A helical minibinder for a MarR family regulator, mutation by mutation

The target was a MarR family transcriptional regulator from the Bacteroidota/Chlorobiota group, possibly a single domain of the protein. Every structure and binding outcome here came from computation, and none was measured.

Target sequence: MIDDTAKKFAELTCSLSRECSRKEEFFARCYNLTPAELRLLMLFGDKQFISIRELSSIMGLTPGRITHILTSLEEKKLVQRRQDSHDRRSFNVYLTGQSRPYINNINSGHVLVHKEIFDTLDEETQKNVMNVMESLIHAMQNWIVHESAREVSV

The starting design, an 88-residue minibinder: MSEEEKTRIRRREVLRLIRRLIAIIRRLLKSPKLSEEDRAVLRYILRELEELEEELIESGNDKEIVEEIEFIAKQFAKVVERFEKMLQ

Predicted complex (target, then binder):
Amino acid sequence: MIDDTAKKFAELTCSLSRECSRKEEFFARCYNLTPAELRLLMLFGDKQFISIRELSSIMGLTPGRITHILTSLEEKKLVQRRQDSHDRRSFNVYLTGQSRPYINNINSGHVLVHKEIFDTLDEETQKNVMNVMESLIHAMQNWIVHESAREVSV
Amino acid sequence: MSEEEKTRIRRREVLRLIRRLIAIIRRLLKSPKLSEEDRAVLRYILRELEELEEELIESGNDKEIVEEIEFIAKQFAKVVERFEKMLQ
């Protein structure tokens, strides 16, 4: 017999994932971006550049899919690619001068949207939500690592 | 023409663009044809444009701020124009 608590947990995590995706799509539409373009741009933070290999690793996408996203962003004049001076097969991605202030505006709006959502939560939930979410994220990451090691060992 | 005078003209043009977009959005929000998701997008952009307008007014004649706001407003314009075409 399947545990009702485990079934509820599975249903809630799937529902949260769907709502996070809907929010990301909403936000991307507001800024004339695809969700993938938005995710890529948000990775820069203070970095001057990110390699295609690094983008592929962080985003969990093939280098070919990264290149496709970059082509779209270059057409929007938000990024540019440059060959690595040490490895001509490698490319580094830079934000354009126009894109840094634009990305800063996106980041501010992104924080504001999350503040608005957080503020709808009751006081008890506000106190605990960060720790609960951190615990869930870590538990899921650890489970995936464990399962992956089981397949690759020896 | 001096750089300061060029910036003043550009600032005025950007301000007109923002105000035009705000007016368009307010008109579009009266349409019964919009989905709730589309209304939410337009309301978000409206709020952002109102904040950009205020910043542009407060900044005076700062060239970098004018250029930054112009770029952002033009990106929002692309989204607003798509909604305008959709509801024709």

The binder lay against the target with its second and third helices. On helix 2, A40, V41 and Y44 covered a patch formed by target F26, F27, R29, C30 and Y31, with Y44 also hydrogen-bonding to Y31. Binder E37, D38 and R47 formed salt bridges with target R22, R29 and E116, respectively. On helix 3, E68, F71, I72 and Q75 rested on a surface made of target L78, Q98, P101, Y102 and N105. Further along, binder F76 met target Y31, while V79 and R82 met target N32.

Each variant carried one binder mutation and was compared with the running best, initially the starting design.

1. It seemed from the prediction that the Y44->A variant bound the target far less strongly than the running best. The tyrosine on helix 2 had packed against target F26, F27, C30 and Y31 and hydrogen-bonded to Y31. Alanine reached only F26, so the likely cost was the loss of both the ring's broad coverage and its polar contact.

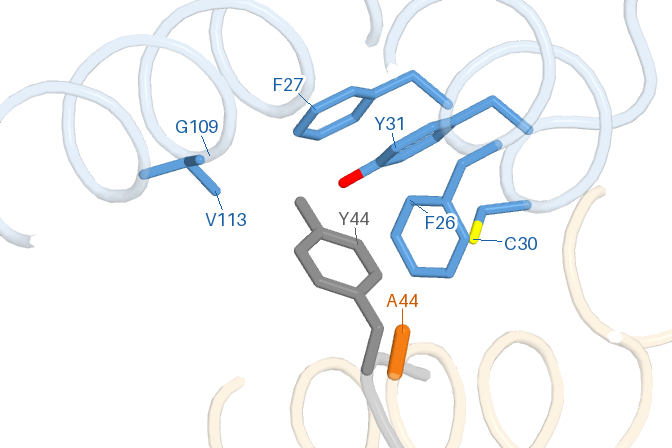
Y44->A beside target F26, F27, C30 and Y31, with the old side chain gray, the new one orange and target residues blue. The close-ups each come from a single predicted structure, whose polar contacts are dashed; the text follows the consensus of the predictions, so the two can differ.

2. Applied to the running best, E37->D was predicted to be about neutral for binding. The glutamate on helix 2 had formed a salt bridge with target R22, whereas the shorter aspartate only grazed target R29. That bridge apparently contributed little, as is common when water competes for exposed charges. E37 stayed.

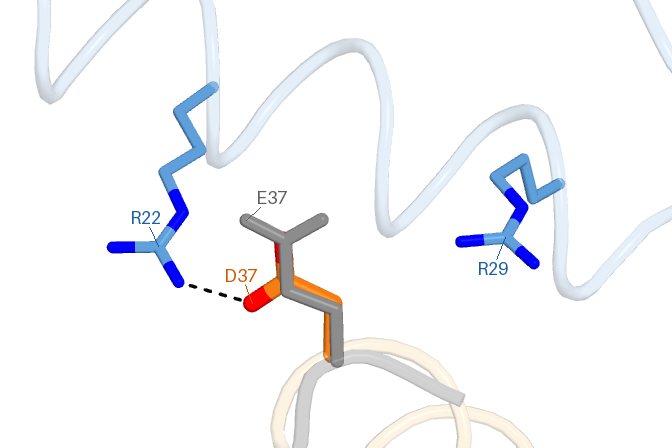
E37->D with target R22 and R29.

3. With E68->K in place, the running best was roughly matched as a predicted binder. Both side chains lay against target P101 from helix 3. Since reversing the charge made little difference, the contact probably used the hydrocarbon stem that glutamate and lysine share. The mutation was not kept.

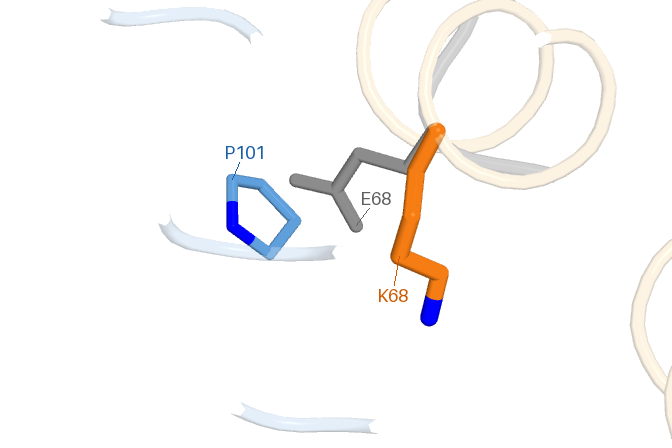
E68->K next to target P101.

4. The D38->A variant appeared in the model to bind far less strongly than the running best. The aspartate on helix 2 had paired with target R29, a salt bridge that alanine cannot form. The variant could not be placed reliably on the target, so its contacts were unknown, but the result suggested that this charge pair helped anchor the binder.

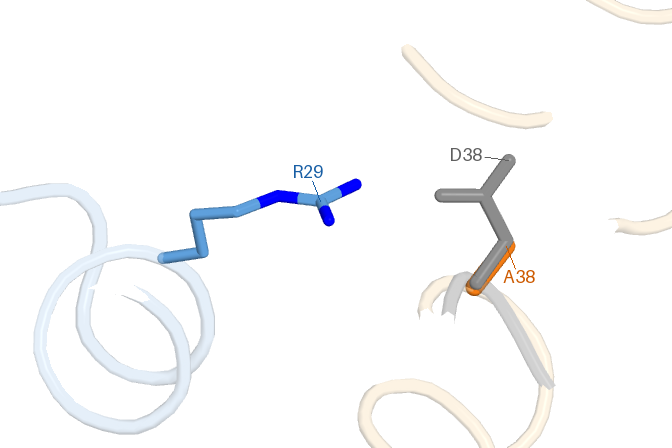
D38->A and target R29, with the variant laid onto the earlier design's pose.

5. Introducing F71->V left predicted binding about where it was. The phenylalanine on helix 3 had packed against target L78, Q98 and Y102. Valine retained only Q98, and neighboring binder I72 lost its contact with Y102. The contacts did not explain why this shrinkage cost so little. F71 remained.

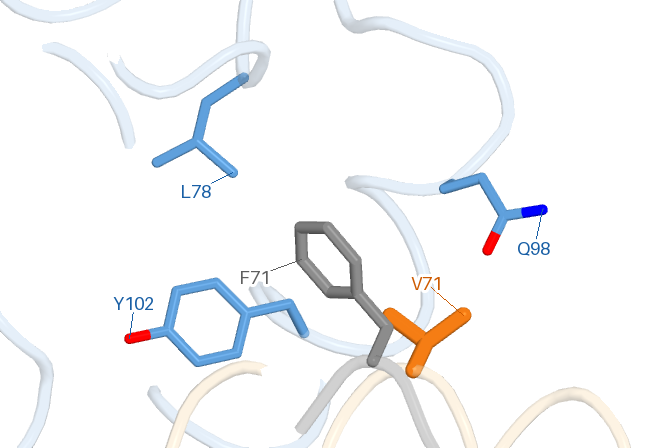
F71->V among target L78, Q98 and Y102.

6. Once Q75->M was made, the running best was outperformed in the prediction. Both side chains packed against target Y102 from helix 3, while binder I72 lost touch with target N105. Methionine has a similar reach to glutamine but replaces the amide with a nonpolar thioether, which plausibly suited the aromatic ring better. This variant became the running best.

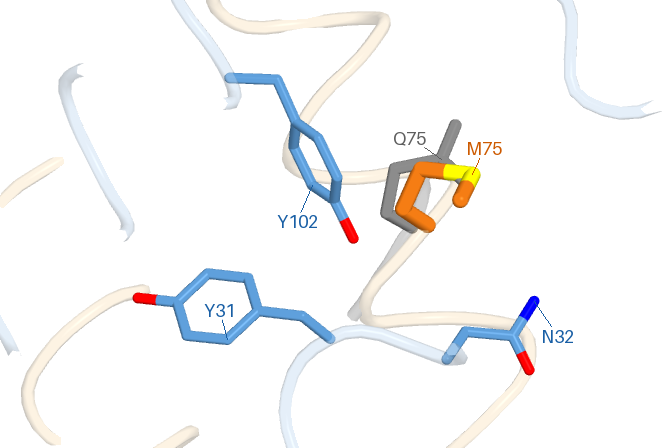
Q75->M with target Y31, N32 and Y102.

7. The model indicated that the F71->D variant bound less strongly than the running best. Contacts with target L78, Q98 and Y102 dwindled to a faint touch on Q98, although binder I72 picked up target P101 and N105. As valine had been tolerated, size alone was an unlikely cause. More probably, a carboxylate sat poorly beside leucine and tyrosine.

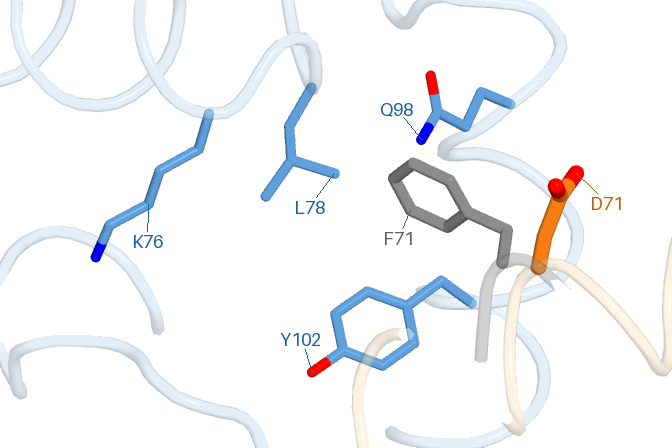
F71->D with target K76, L78, Q98 and Y102.

8. Applied to the running best, now carrying M75, F71->V was again neutral for predicted binding. Valine gave up the ring's packing on target L78 and only brushed Q98 and Y102, while binder I72 traded target Y102 for P101 and N105. The three variants at position 71 together suggested that nonpolar character mattered more than bulk. Phenylalanine was retained.

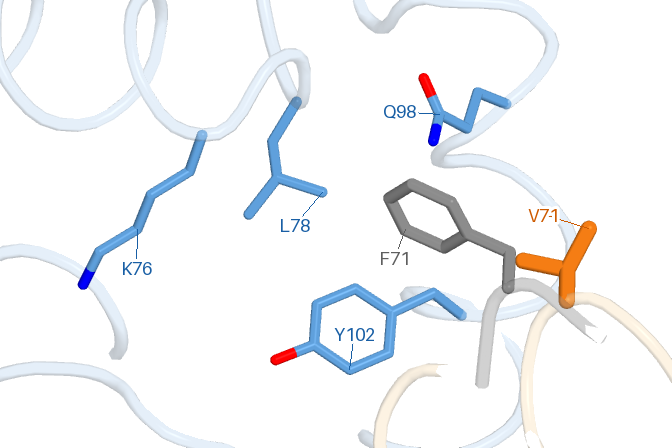
F71->V with target K76, L78, Q98 and Y102.

9. With M75->Y, the running best remained by far the better predicted binder. Tyrosine preserved methionine's contact with target Y102, added packing on L78 and hydrogen-bonded to the backbone of target K76. These gains did not account for the drop. One possibility was that a rigid ring fitted badly where flexible glutamine and methionine had been accommodated.

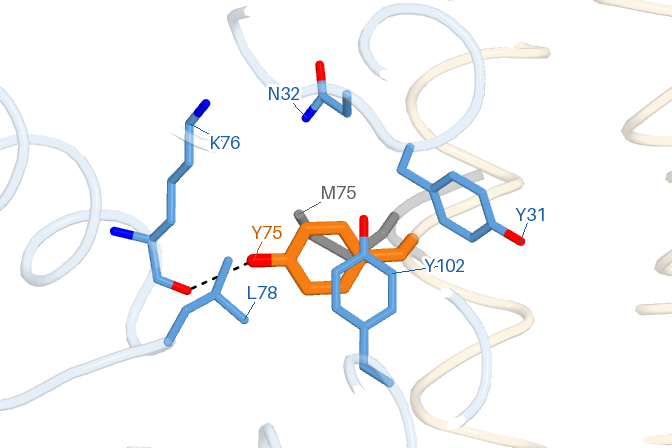
M75->Y among target Y31, N32, K76, L78 and Y102.

10. It seemed that the K78->F variant was a much weaker binder than the running best, as modelled. This binder lysine on helix 3 had made only marginal contact with target N32, and the variant yielded no trustworthy placement. So small a contact could hardly explain the loss, though a bulky, nonpolar ring may have been awkward beside this polar loop residue.

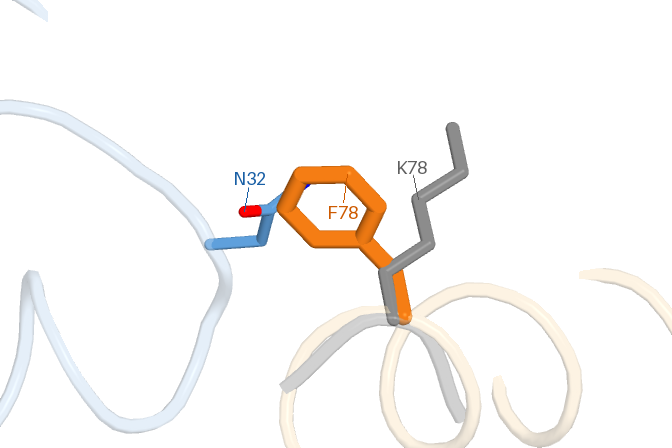
K78->F and target N32, with the variant laid onto the earlier design's pose.

11. The mutation E68->D neither helped nor hurt predicted binding appreciably. Aspartate rested on target P101 as glutamate had, and binder I72 regained its contact with target N105. With lysine also tolerated, position 68 appeared fairly indifferent to both length and sign of charge. E68 stayed.

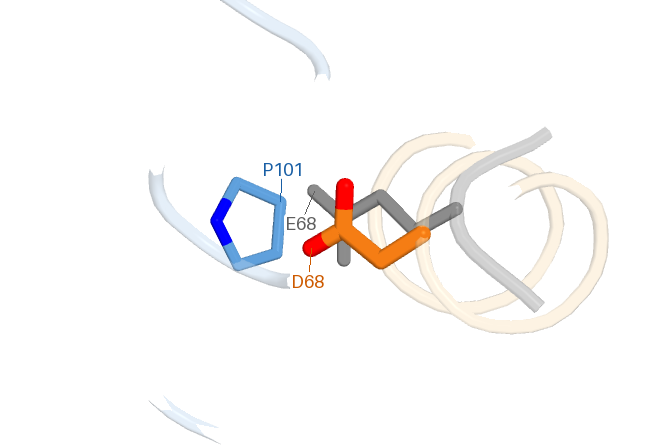
E68->D next to target P101.

12. When E48->N went in, the variant overtook the running best in predicted binding. The glutamate on helix 2 had hydrogen-bonded to target N105. Asparagine kept that bond and added one to target Y31, and binder I72 packed on N105. A neutral amide can both donate and accept hydrogen bonds and is cheaper to remove from water than a carboxylate, which may have suited these uncharged partners. N48 joined M75 in the running best.

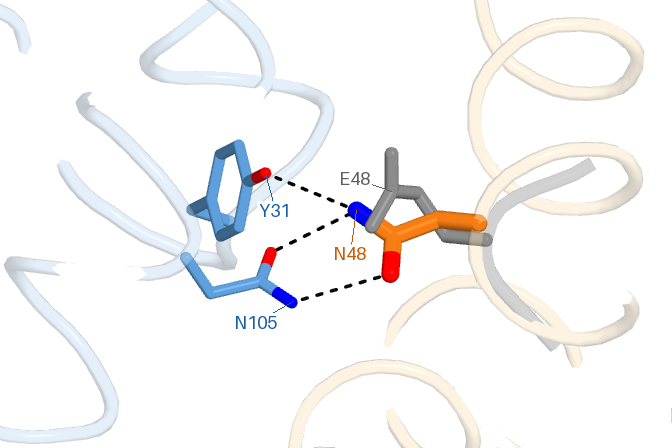
E48->N with target Y31 and N105.

13. The R82->K variant looked, by computation, to bind about as strongly as the running best. From the far end of helix 3, lysine hydrogen-bonded to target N32 just as arginine had. Either long, positively charged donor apparently served, and R82 was left in place.

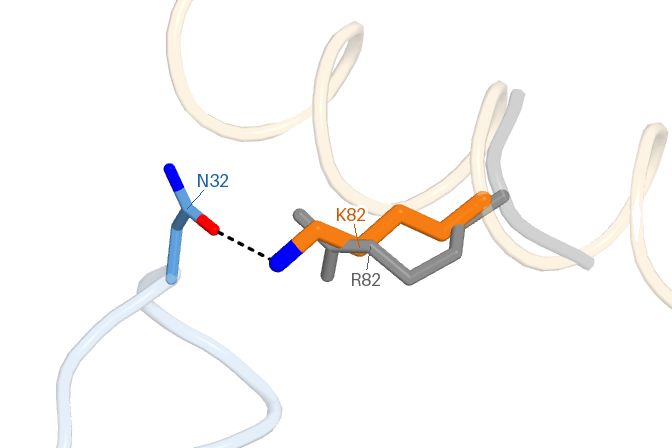
R82->K beside target N32.

14. Applied to the running best, L52->V disfavored predicted binding. Both residues only skimmed target N105 from helix 2, so the contacts offered no explanation. Valine is smaller and, being branched at its beta carbon, less suited to a helix, so the cost may have arisen within the binder itself.

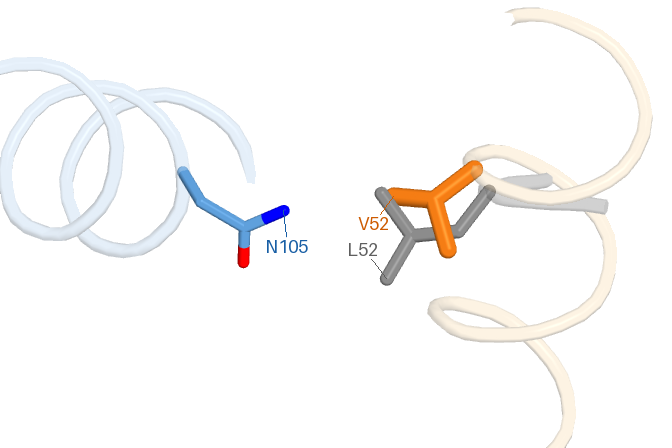
L52->V near target N105.

15. With I72->S installed, the running best was surpassed as a predicted binder. Isoleucine had packed against target Y102 and N105, and serine kept only Y102. Elsewhere, binder F71 gained target K77 and S99, and binder M75 gained target N32, while the bridge from binder R47 to target E116 and the bond from binder N48 to target Y31 disappeared. The smaller side chain may have let helix 3 settle more snugly. S72 was carried forward with N48 and M75.

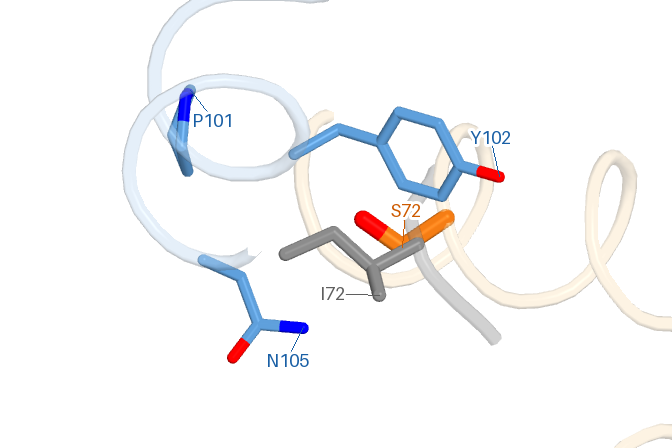
I72->S with target P101, Y102 and N105.

16. It appeared that the Y44->H variant had about the same predicted affinity as the running best. Tyrosine had by now been packing against target F27, C30 and Y31. Histidine exchanged F27 for F26, kept the other two and preserved the hydrogen bond to Y31. Set beside the alanine result, this suggested that a ring able to hydrogen-bond was what counted. Y44 was retained.

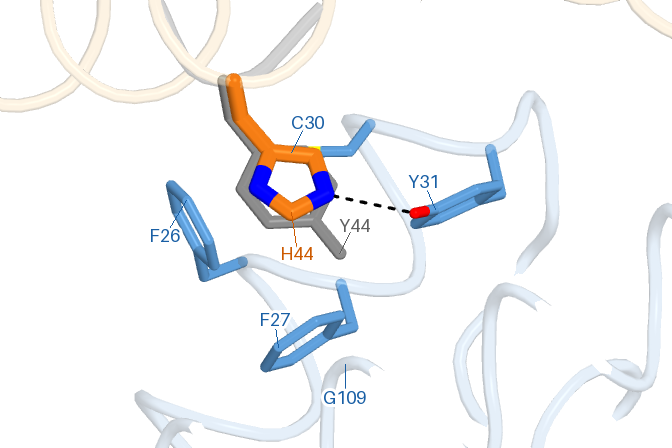
Y44->H against target F26, F27, C30 and Y31.

17. Introducing M75->W strongly disfavored predicted binding. Tryptophan kept methionine's packing on target N32 and Y102, added K76 and L78, and hydrogen-bonded to Y102 and the backbone of target Y31. However, binder I45, N48 and F71 lost their respective contacts with target C30, N105 and K77. As with tyrosine, the ring was probably too bulky, here winning local contacts while unsettling both helices.

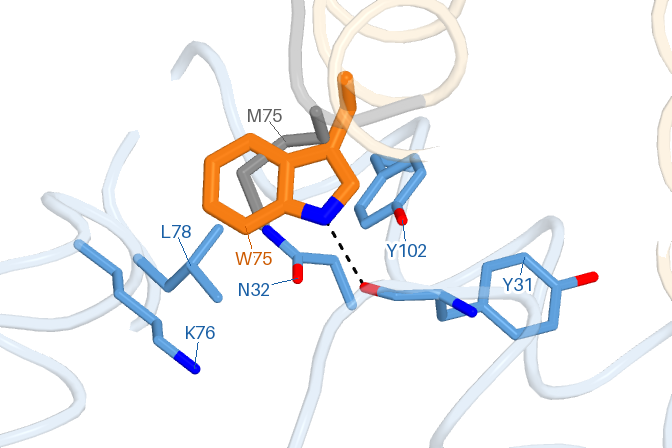
M75->W among target Y31, N32, K76, L78 and Y102.

The best design overall was that of variant 15, combining E48->N, I72->S and Q75->M. It was predicted to bind far better than the starting design, with a confidently modelled interface.

Final sequence: MSEEEKTRIRRREVLRLIRRLIAIIRRLLKSPKLSEEDRAVLRYILRNLEELEEELIESGNDKEIVEEIEFSAKMFAKVVERFEKMLQ

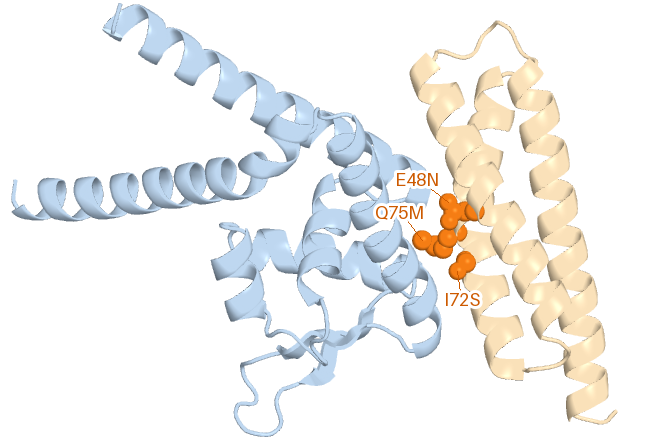
The whole final complex, with the target pale blue, the binder pale orange and side chains that differ from the start as orange spheres.

On helix 2, the predictions favored aspartate at binder position 38, opposite target R29, and a hydrogen-bonding ring, tyrosine or histidine, at 44, against target C30 and Y31. Alanine at either position was very costly. Asparagine was preferred to glutamate at 48, facing target N105, and leucine to valine at 52. Binder A40, V41 and I45 supplied nonpolar packing around target F26 and C30, though they were never varied.

On helix 3, the predictions favored a close fit around target Y102: a nonpolar residue at binder position 71, small serine at 72 and flexible methionine at 75. Binder F76, also untested, lay against target Y31 and Y102. Near target N32, they supported keeping lysine at 78 and either arginine or lysine at 82. Positions 37 and 68 tolerated the charged replacements tried, and the salt bridges to target R22 and E116 appeared dispensable. For predicted binding, the main things to avoid were stripping side chains 38 and 44, placing a negative charge at 71, and introducing large rings at 75 or 78, even where a ring offered extra contacts.